Target, a WD40 repeat domain-containing protein from Phaeodactylibacter sp.: MPAYLLGGIEGNVVLVGADNKRTLLGQHQDIVVHVSFFKKDQFAISSSMDAVHKIWDLRTHQLAATIYLFSEDEGYVITTPDGRFDGNANGFEYILLHR

Starting nanobody (VHH), numbered sequentially along the chain: QVKLEESGGGLVQAGRSLRLSCAASEHFDDLLVMGWFRQAPGKERESVAVILIVLDRISYADSVKGRFTISRDNAKKTLYLQMNSLKPEDTAVYYCAAIRITNLDRYSWGQGTQVTVSS

Predicted complex (target, then binder):
């Protein structure tokens, strides 16, 4: 059975390995509505109802990046856990993204 | 670092069109974000149009919505900006930029291409 991803109502993002081992990658603040693998299954993306998207490094099971989308004004901000960030002017107006 | 090279800039009358191209050294599958930014004299660099590659989502600046279209050709590793109905206030150096998915860093930048819109 190939590996697959689960995203749920409580915001959890779970990797289920080919051996059926479950690994909690992390969680969103809102319902996860989409999950997928990319870059030859090295990464996963999870998308939440609140328009926050998270990229997971599947080799380390760690968060690699968070993408905040603000659809009304097309603002966006991208953050990494080490405190780096980027975005556009409208995105920066809405969110401070560091811990 | 991604190597980026812009072309297609020039002098053009208001109301006319230009198409900018950006050749990338890497396949777009290796990129998280790619897009166009501009800097007018005496102003800060601003986002014009970006593609969040992994999300297949496009974001435009309010000032260019309906006039500019970002697109890409994956086989040619080339990003485009179609700029219609150009206005003098679109005069700027236009930069292509990208962020790699592996070893996420800030944008890699091209050298820029000048667009000058005369009235």
């Amino acid at each position: 059975m190939p590996a697959y991803l689960l995203g749920g109502i409580e915001g959890n993002v779970v990797l289920v390995g080919a051996d059926n081992k479950r690994t909690l990658l992390g969680q969103h603040q809102d319902i996860v509505v989409h999950v997928s693998f990319f870059k030859k299954d090295q990464f996963a993306i999870s998308s939440s109802m609140d328009a926050v998207h998270k990229i997971w490094d599947l080799r380390t099971h760690q968060l690699a990046a968070t993408i905040y989308l603000f659809s009304e004004d097309e603002g966006y901000v991208i953050t990494t856990p080490d405190g780096r960030f980027d975005g556009n002017a409208n995105g920066f107006e809405y969110i401070l993204l560091h811990r | 670092q991604v190597k980026l090279e812009e072309s297609g800039g020039g002098l053009v009358q208001a109301g006319r069109s230009l198409r900018l191209s950006c050749a990338a050294s890497e396949h777009f599958d290796d990129l998280l974000v790619m897009g166009w930014f501009r800097q007018a004299p005496g102003k800060e660099r601003e986002s014009v149009a970006v593609i969040l590659i992994v999300l297949d989502r496009i974001s435009y600046a309010d000032s260019v919505k309906g006039r500019f279209t970002i697109s890409r050709d994956n086989a040619k590793k080339t990003l485009y900006l179609q700029m219609n109905s150009l206005k003098p206030e679109d005069t700027a150096v236009y930069y292509c930029a990208a962020i790699r998915i592996t070893n996420l860093d800030r944008y890699s930048w091209g050298q820029g291409t000048q667009v000058t819109v005369s009235s």

Every structure and outcome here is a prediction, and none rests on a binding measurement.

## Step 1: I101P

The predicted effect of I101P on binding is negative. In the starting design, I101 in CDR3 lies against the target's aromatic F38 and F43. With proline, the complex cannot be placed reliably, so there are no new contacts to interpret. Proline restricts the backbone, which may not suit the loop in this particular sequence. The starting design remains the parent sequence.

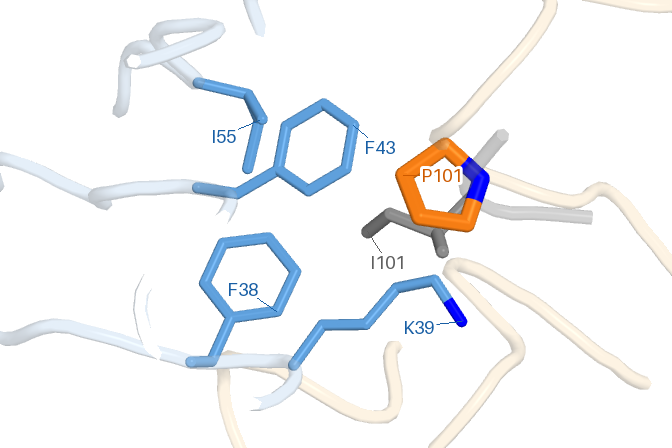
I101P near target F38, K39, F43 and I55, with the old side chain in gray, the new one in orange and target residues in blue. Throughout, dashed lines are the polar contacts of just the one model drawn; some don't hold up in repeat predictions, and the text doesn't count them.

## Step 2: T102D

Built from the parent sequence, the T102D variant is the stronger predicted binder. This CDR3 position touches target F43 as either threonine or aspartate. Binder R57 gains contact with target L69 and binder I101 with target I55, while binder L104 leaves target A65. The new negative charge sits near target K39, which may help. T102D is carried forward.

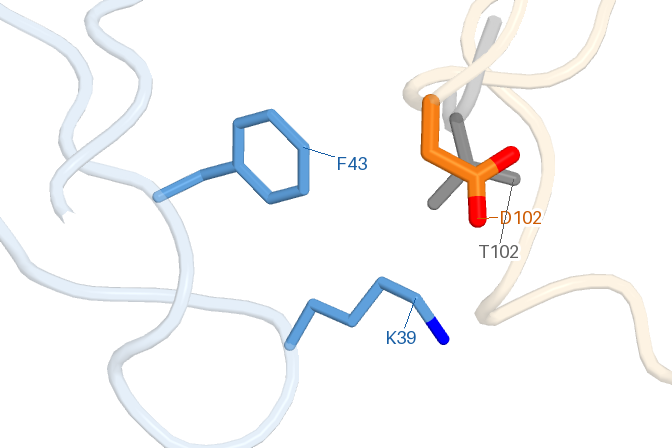
T102D with target K39 and F43.

## Step 3: I99L

Under I99L, the computed affinity moves upward. Neither side chain at this CDR3 position makes lasting contact with the target. Elsewhere, binder framework residue S47 gains a hydrogen bond to target Y76 and contact with target N88, and binder L52 meets target L69. The benefit is presumably indirect, perhaps through the way leucine supports the loop. I99L joins the parent sequence.

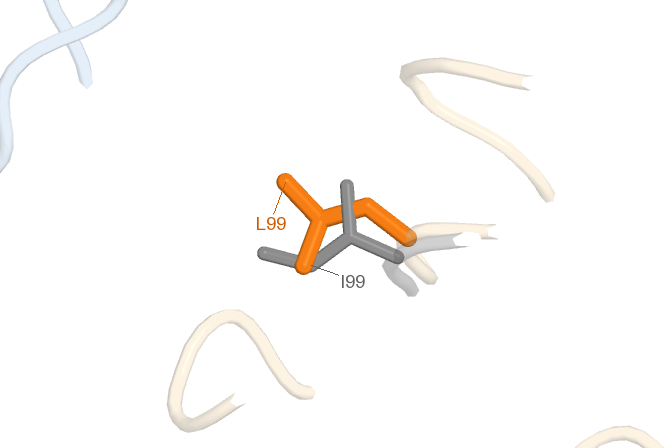
I99L, with no target residue close enough to be drawn.

## Step 4: Y107F

The modelled effect of Y107F on binding is strongly negative. In the parent sequence, Y107 in CDR3 rests against target D86 and hydrogen-bonds to it. Phenylalanine keeps the contact but lacks the hydroxyl needed for that bond. The backbone hydrogen bond from binder L104 to target R84 also disappears, as does the bond from binder S47 to target Y76. The hydroxyl probably helps anchor this end of the loop, and Y107 stays.

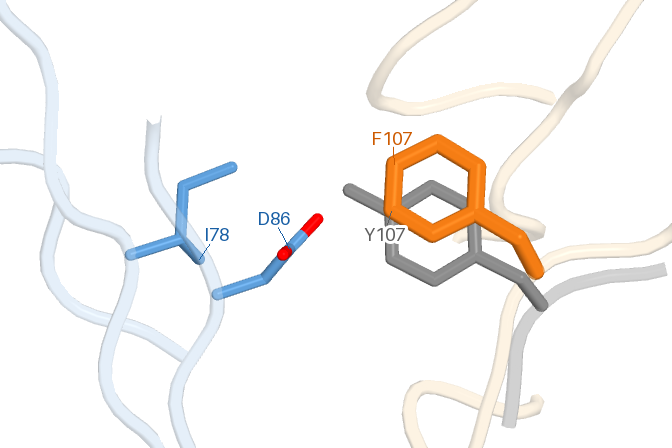
Y107F with target I78 and D86.

## Step 5: L55Y

Compared with the parent sequence, the L55Y variant is predicted to be the weaker binder. L55 in CDR2 sits against target I45, H53 and I67. Tyrosine keeps these partners and adds target L69, but binder L52 loses L69, and binder S47 loses target Y76 and N88. A new hydrogen bond from binder R57 to the target F70 backbone evidently does not compensate. This largely hydrophobic patch seems better suited to an aliphatic side chain than to a polar ring. L55 stays.

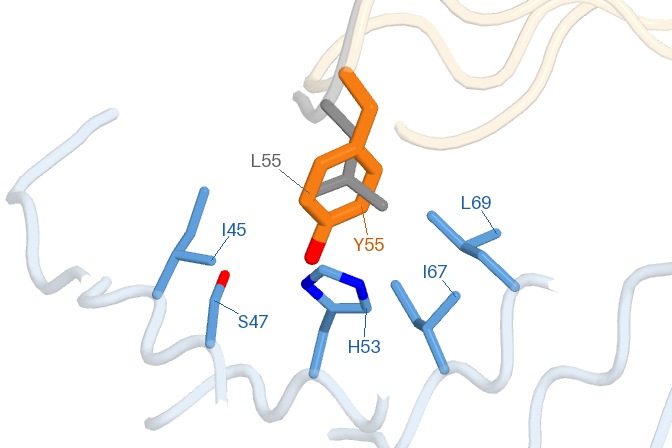
L55Y among target I45, S47, H53, I67 and L69.

## Step 6: L32F

With L32F, the expected affinity falls. L32 in CDR1 touches target I55, and the larger phenylalanine extends to A65, I67 and I78 as well. Meanwhile binder Y60 loses target E74 and binder D102 loses target K39. The ring may gain its local contacts at the cost of the fit elsewhere. The substitution is dropped.

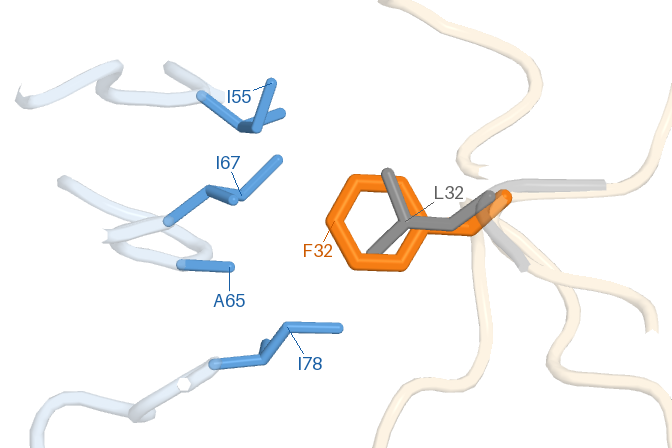
L32F with target I55, A65, I67 and I78.

## Step 7: V50Y

V50Y has a negative effect on predicted binding. V50 in CDR2 lies against target Y76. Tyrosine retains that contact and reaches target N88, forming a hydrogen bond. However, binder S47 loses both Y76 and N88, and binder L52 loses target L69. The larger side chain appears to displace its neighbors from the target. V50 stays.

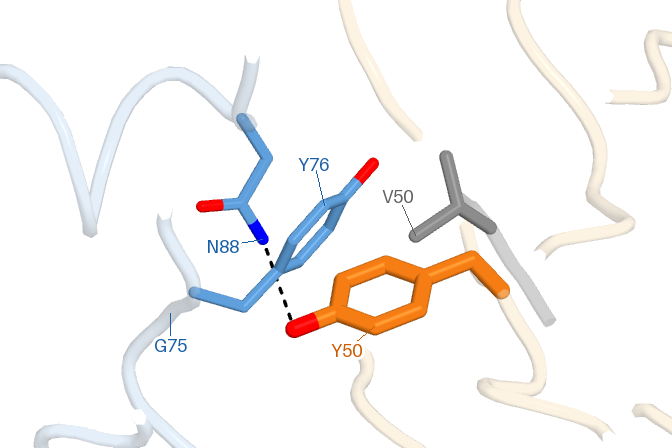
V50Y with target G75, Y76 and N88.

## Step 8: L55H

The L55H variant is modelled as a much weaker binder than the parent sequence. Leucine at this CDR2 position covers target I45, H53 and I67, whereas histidine yields no dependable binding arrangement to inspect. Together with L55Y, this suggests that polar aromatic side chains are a poor match for the patch flanked by the target's isoleucines. Leucine is kept.

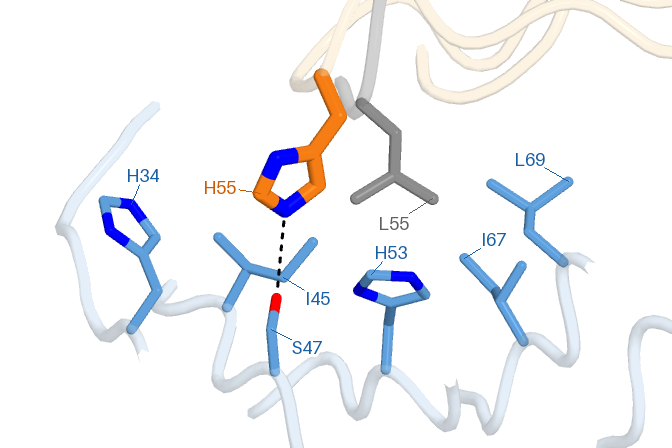
L55H among target H34, I45, S47, H53, I67 and L69.

## Step 9: V50W

Under V50W, the predicted affinity moves downward. Tryptophan touches target Y76, as valine does, but the nanobody shifts on the target. Binder S47 loses target N88, binder L52 loses target L69, and binder L55 loses target I67. As with tyrosine, the likely problem is too much bulk at this CDR2 position. The parent sequence is unchanged.

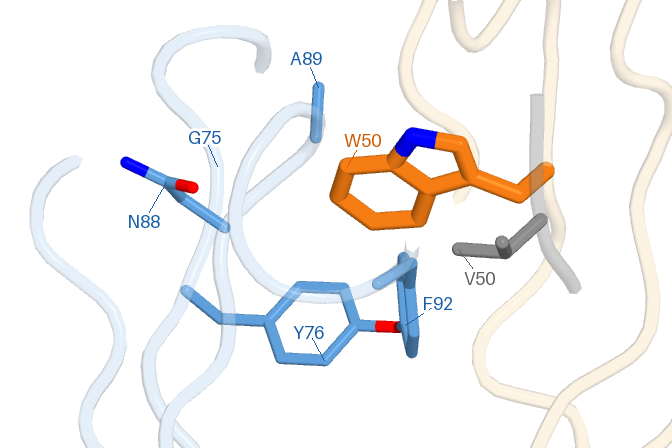
V50W with target G75, Y76, N88, A89 and F92.

## Step 10: V54P

The computed effect of V54P on binding is positive. Proline keeps valine's hydrophobic contacts with target F38 and I45, while the rest of CDR2 changes partners. Binder V50 and L52 now meet target F70, and binder R57 hydrogen-bonds to its backbone. In exchange, binder S47 releases target Y76 and N88, and L52 releases target L69. Proline may hold CDR2 in a shape that engages F70. V54P is carried forward alongside T102D and I99L.

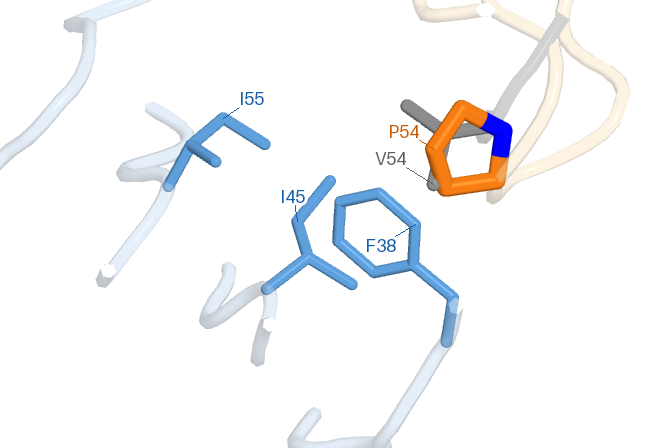
V54P with target F38, I45 and I55.

## Step 11: I58A

Made from the updated parent sequence, the I58A variant is the weaker predicted binder. I58 in CDR2 forms a backbone-to-backbone hydrogen bond with target E72. With alanine, that bond is gone and the residue only grazes target E74. Binder V50 also loses target F70. Since the lost bond involves no side-chain atoms, isoleucine probably contributes by positioning the backbone. I58 stays.

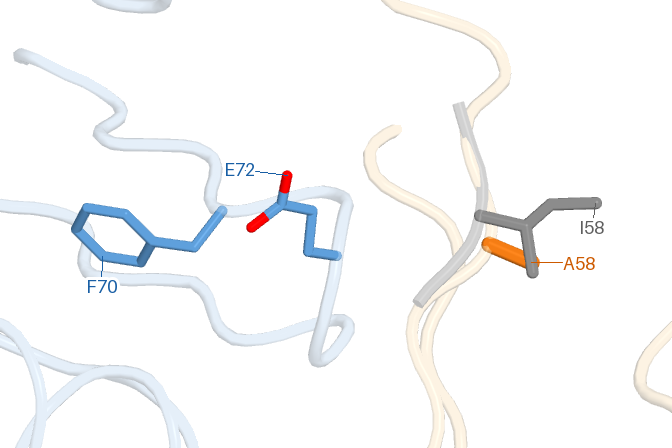
I58A with target F70 and E72.

## Step 12: L32I

L32I lowers the modelled affinity. In the current parent sequence, L32 in CDR1 contacts target I55 and I67, whereas isoleucine touches F38 instead. Binder V50 and L52 both lose target F70. The two side chains are alike in size and hydrophobicity, so the difference probably lies in shape, with isoleucine branching closer to the backbone. Leucine is retained.

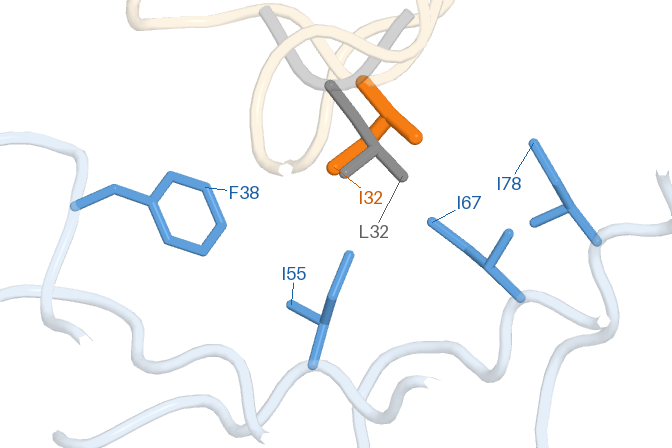
L32I with target F38, I55, I67 and I78.

## Step 13: V50W

With P54 now in place, the predicted effect of V50W on binding is strongly negative. Valine sits against target F70 and Y76. Tryptophan keeps Y76 but trades F70 for L69, and the nanobody again shifts. Binder L52 loses F70, binder R57 loses its hydrogen bond to the F70 backbone, and binder P54 leaves target I45. The large ring seems to undo the CDR2 arrangement that came with P54. V50 stays.

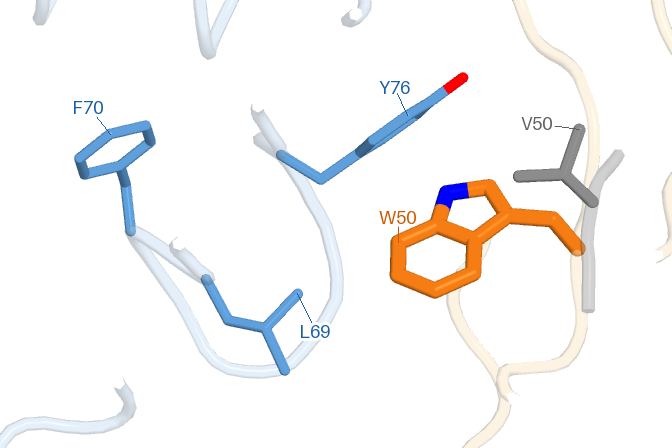
V50W with target L69, F70 and Y76.

## Step 14: L32F

Rebuilt from the current parent sequence, the L32F variant is expected to be the far weaker binder. Phenylalanine keeps leucine's contacts with target I55 and I67 and adds A65 and I78. Yet binder V50 and L52 lose target F70, just as they do with L32I, and L52 also loses target I67. The shape of this CDR1 side chain appears to influence how CDR2 sits. The substitution is dropped.

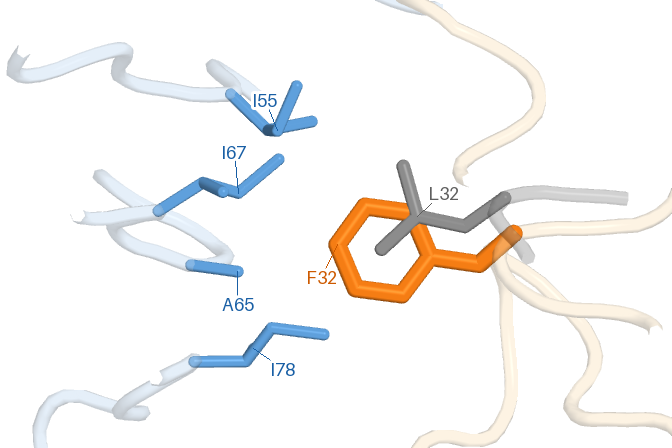
L32F with target I55, A65, I67 and I78.

## Step 15: I101P

Under I101P, the computed affinity now moves upward. Proline touches the same target residues as isoleucine: F38, K39 and F43. Binder L32 gains target F38 and binder S47 gains target Y76. Binder D30 and D102 both lose their salt bridges to target K39, although D30 stays in contact with it.

The same substitution ranks lower in step 1, before T102D, I99L and V54P are present. Proline's constraint may suit CDR3 only in the altered background, and no variant shows which earlier change matters. I101P joins the parent sequence.

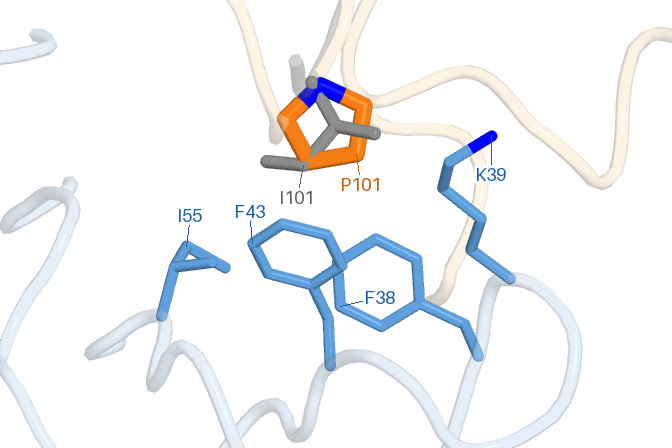
I101P with target F38, K39, F43 and I55.

## Step 16: P54A

P54A has a strongly negative effect on modelled binding. Proline at this CDR2 position spans target F38 and I45, while alanine reaches only F38. Binder V50 loses target F70, binder L32 loses target I67, and binder S47 loses target Y76. Alanine offers less hydrophobic surface and less backbone constraint, and both probably matter. P54 stays.

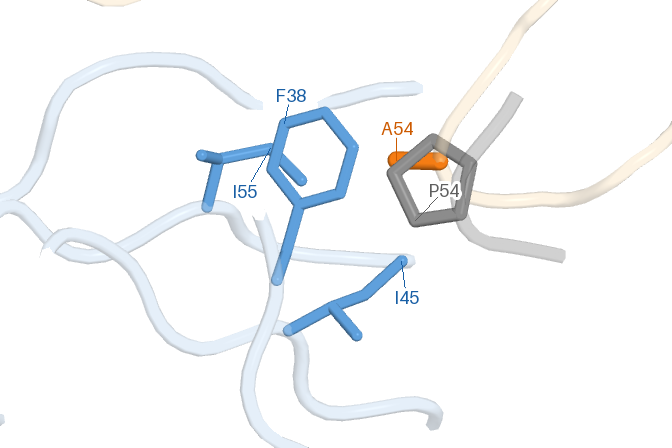
P54A with target F38, I45 and I55.

## Step 17: P54N

Against the parent sequence, the P54N variant is predicted to be a much weaker binder. Asparagine still touches target F38 and I45, but it brings a polar amide to a nonpolar surface and frees the backbone. Binder V50 again loses target F70, binder S47 loses target Y76, and binder L32 loses target F38. Reaching the same partners is apparently not enough without proline's rigidity and nonpolar character. Proline is kept.

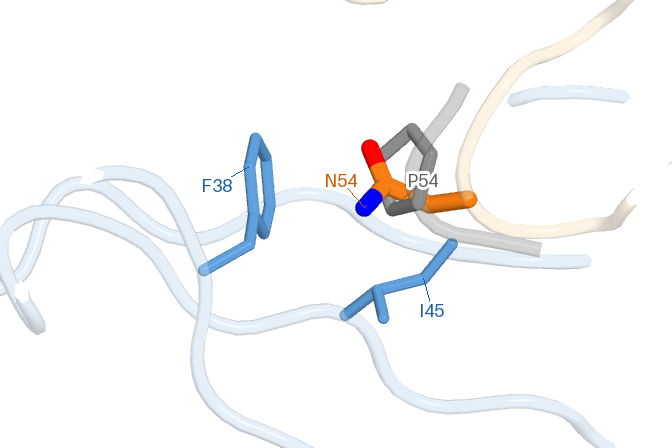
P54N with target F38 and I45.

## Step 18: R57Q

With R57Q, the predicted affinity declines. R57 in CDR2 lies along target H53 and F70 and hydrogen-bonds to the F70 backbone. The shorter, neutral glutamine loses these interactions and touches target L69 instead. Binder L32 also loses target F38 and I67. Arginine's reach and hydrogen-bond donors likely help hold CDR2 against this target loop. R57 stays.

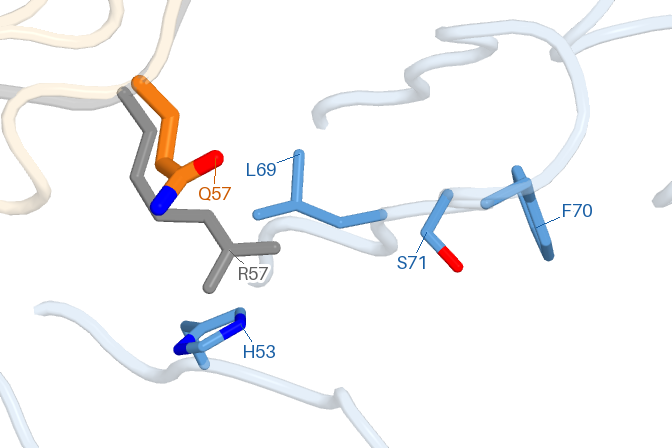
R57Q with target H53, L69, F70 and S71.

## Final design and target preferences

The best design is T102D+I99L+V54P+I101P. Its predicted binding is far better than that of the starting design, and its interface is modelled with confidence.

Final sequence: QVKLEESGGGLVQAGRSLRLSCAASEHFDDLLVMGWFRQAPGKERESVAVILIPLDRISYADSVKGRFTISRDNAKKTLYLQMNSLKPEDTAVYYCAALRPDNLDRYSWGQGTQVTVSS

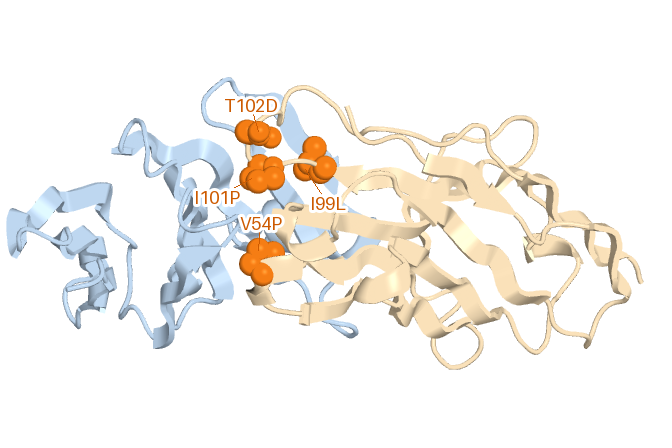
The whole final complex, with the target in pale blue, the binder in pale orange and side chains that differ from the start as orange spheres.

The predictions favor compact, nonpolar side chains over the target's hydrophobic strand surface. Binder L32 meets target F38, I55 and I67, and binder L55 meets target H34, I45 and H53. Binder P54 covers target F38 and I45, while binder P101 meets target F38, K39 and F43, though proline at 101 is favored only with the other substitutions present. Binder V50 and L52 lie against target F70, with V50 also touching Y76.

Around this core, the models favor specific polar anchors. Binder R57 bonds to the target F70 backbone, binder I58 pairs its backbone with target E72, and the hydroxyl of binder Y107 bonds to target D86. Binder L104 and D105 hold target R84 through a backbone hydrogen bond and a salt bridge, although neither position is varied here. In CDR3, aspartate is preferred to threonine at 102, and leucine to isoleucine at 99, the latter without direct target contact.

The predictions disfavor aromatic rings at binder positions 32, 50 and 55, even when they add local contacts. They also disfavor isoleucine at 32, alanine or asparagine at 54, glutamine at 57, alanine at 58 and removal of the hydroxyl at 107.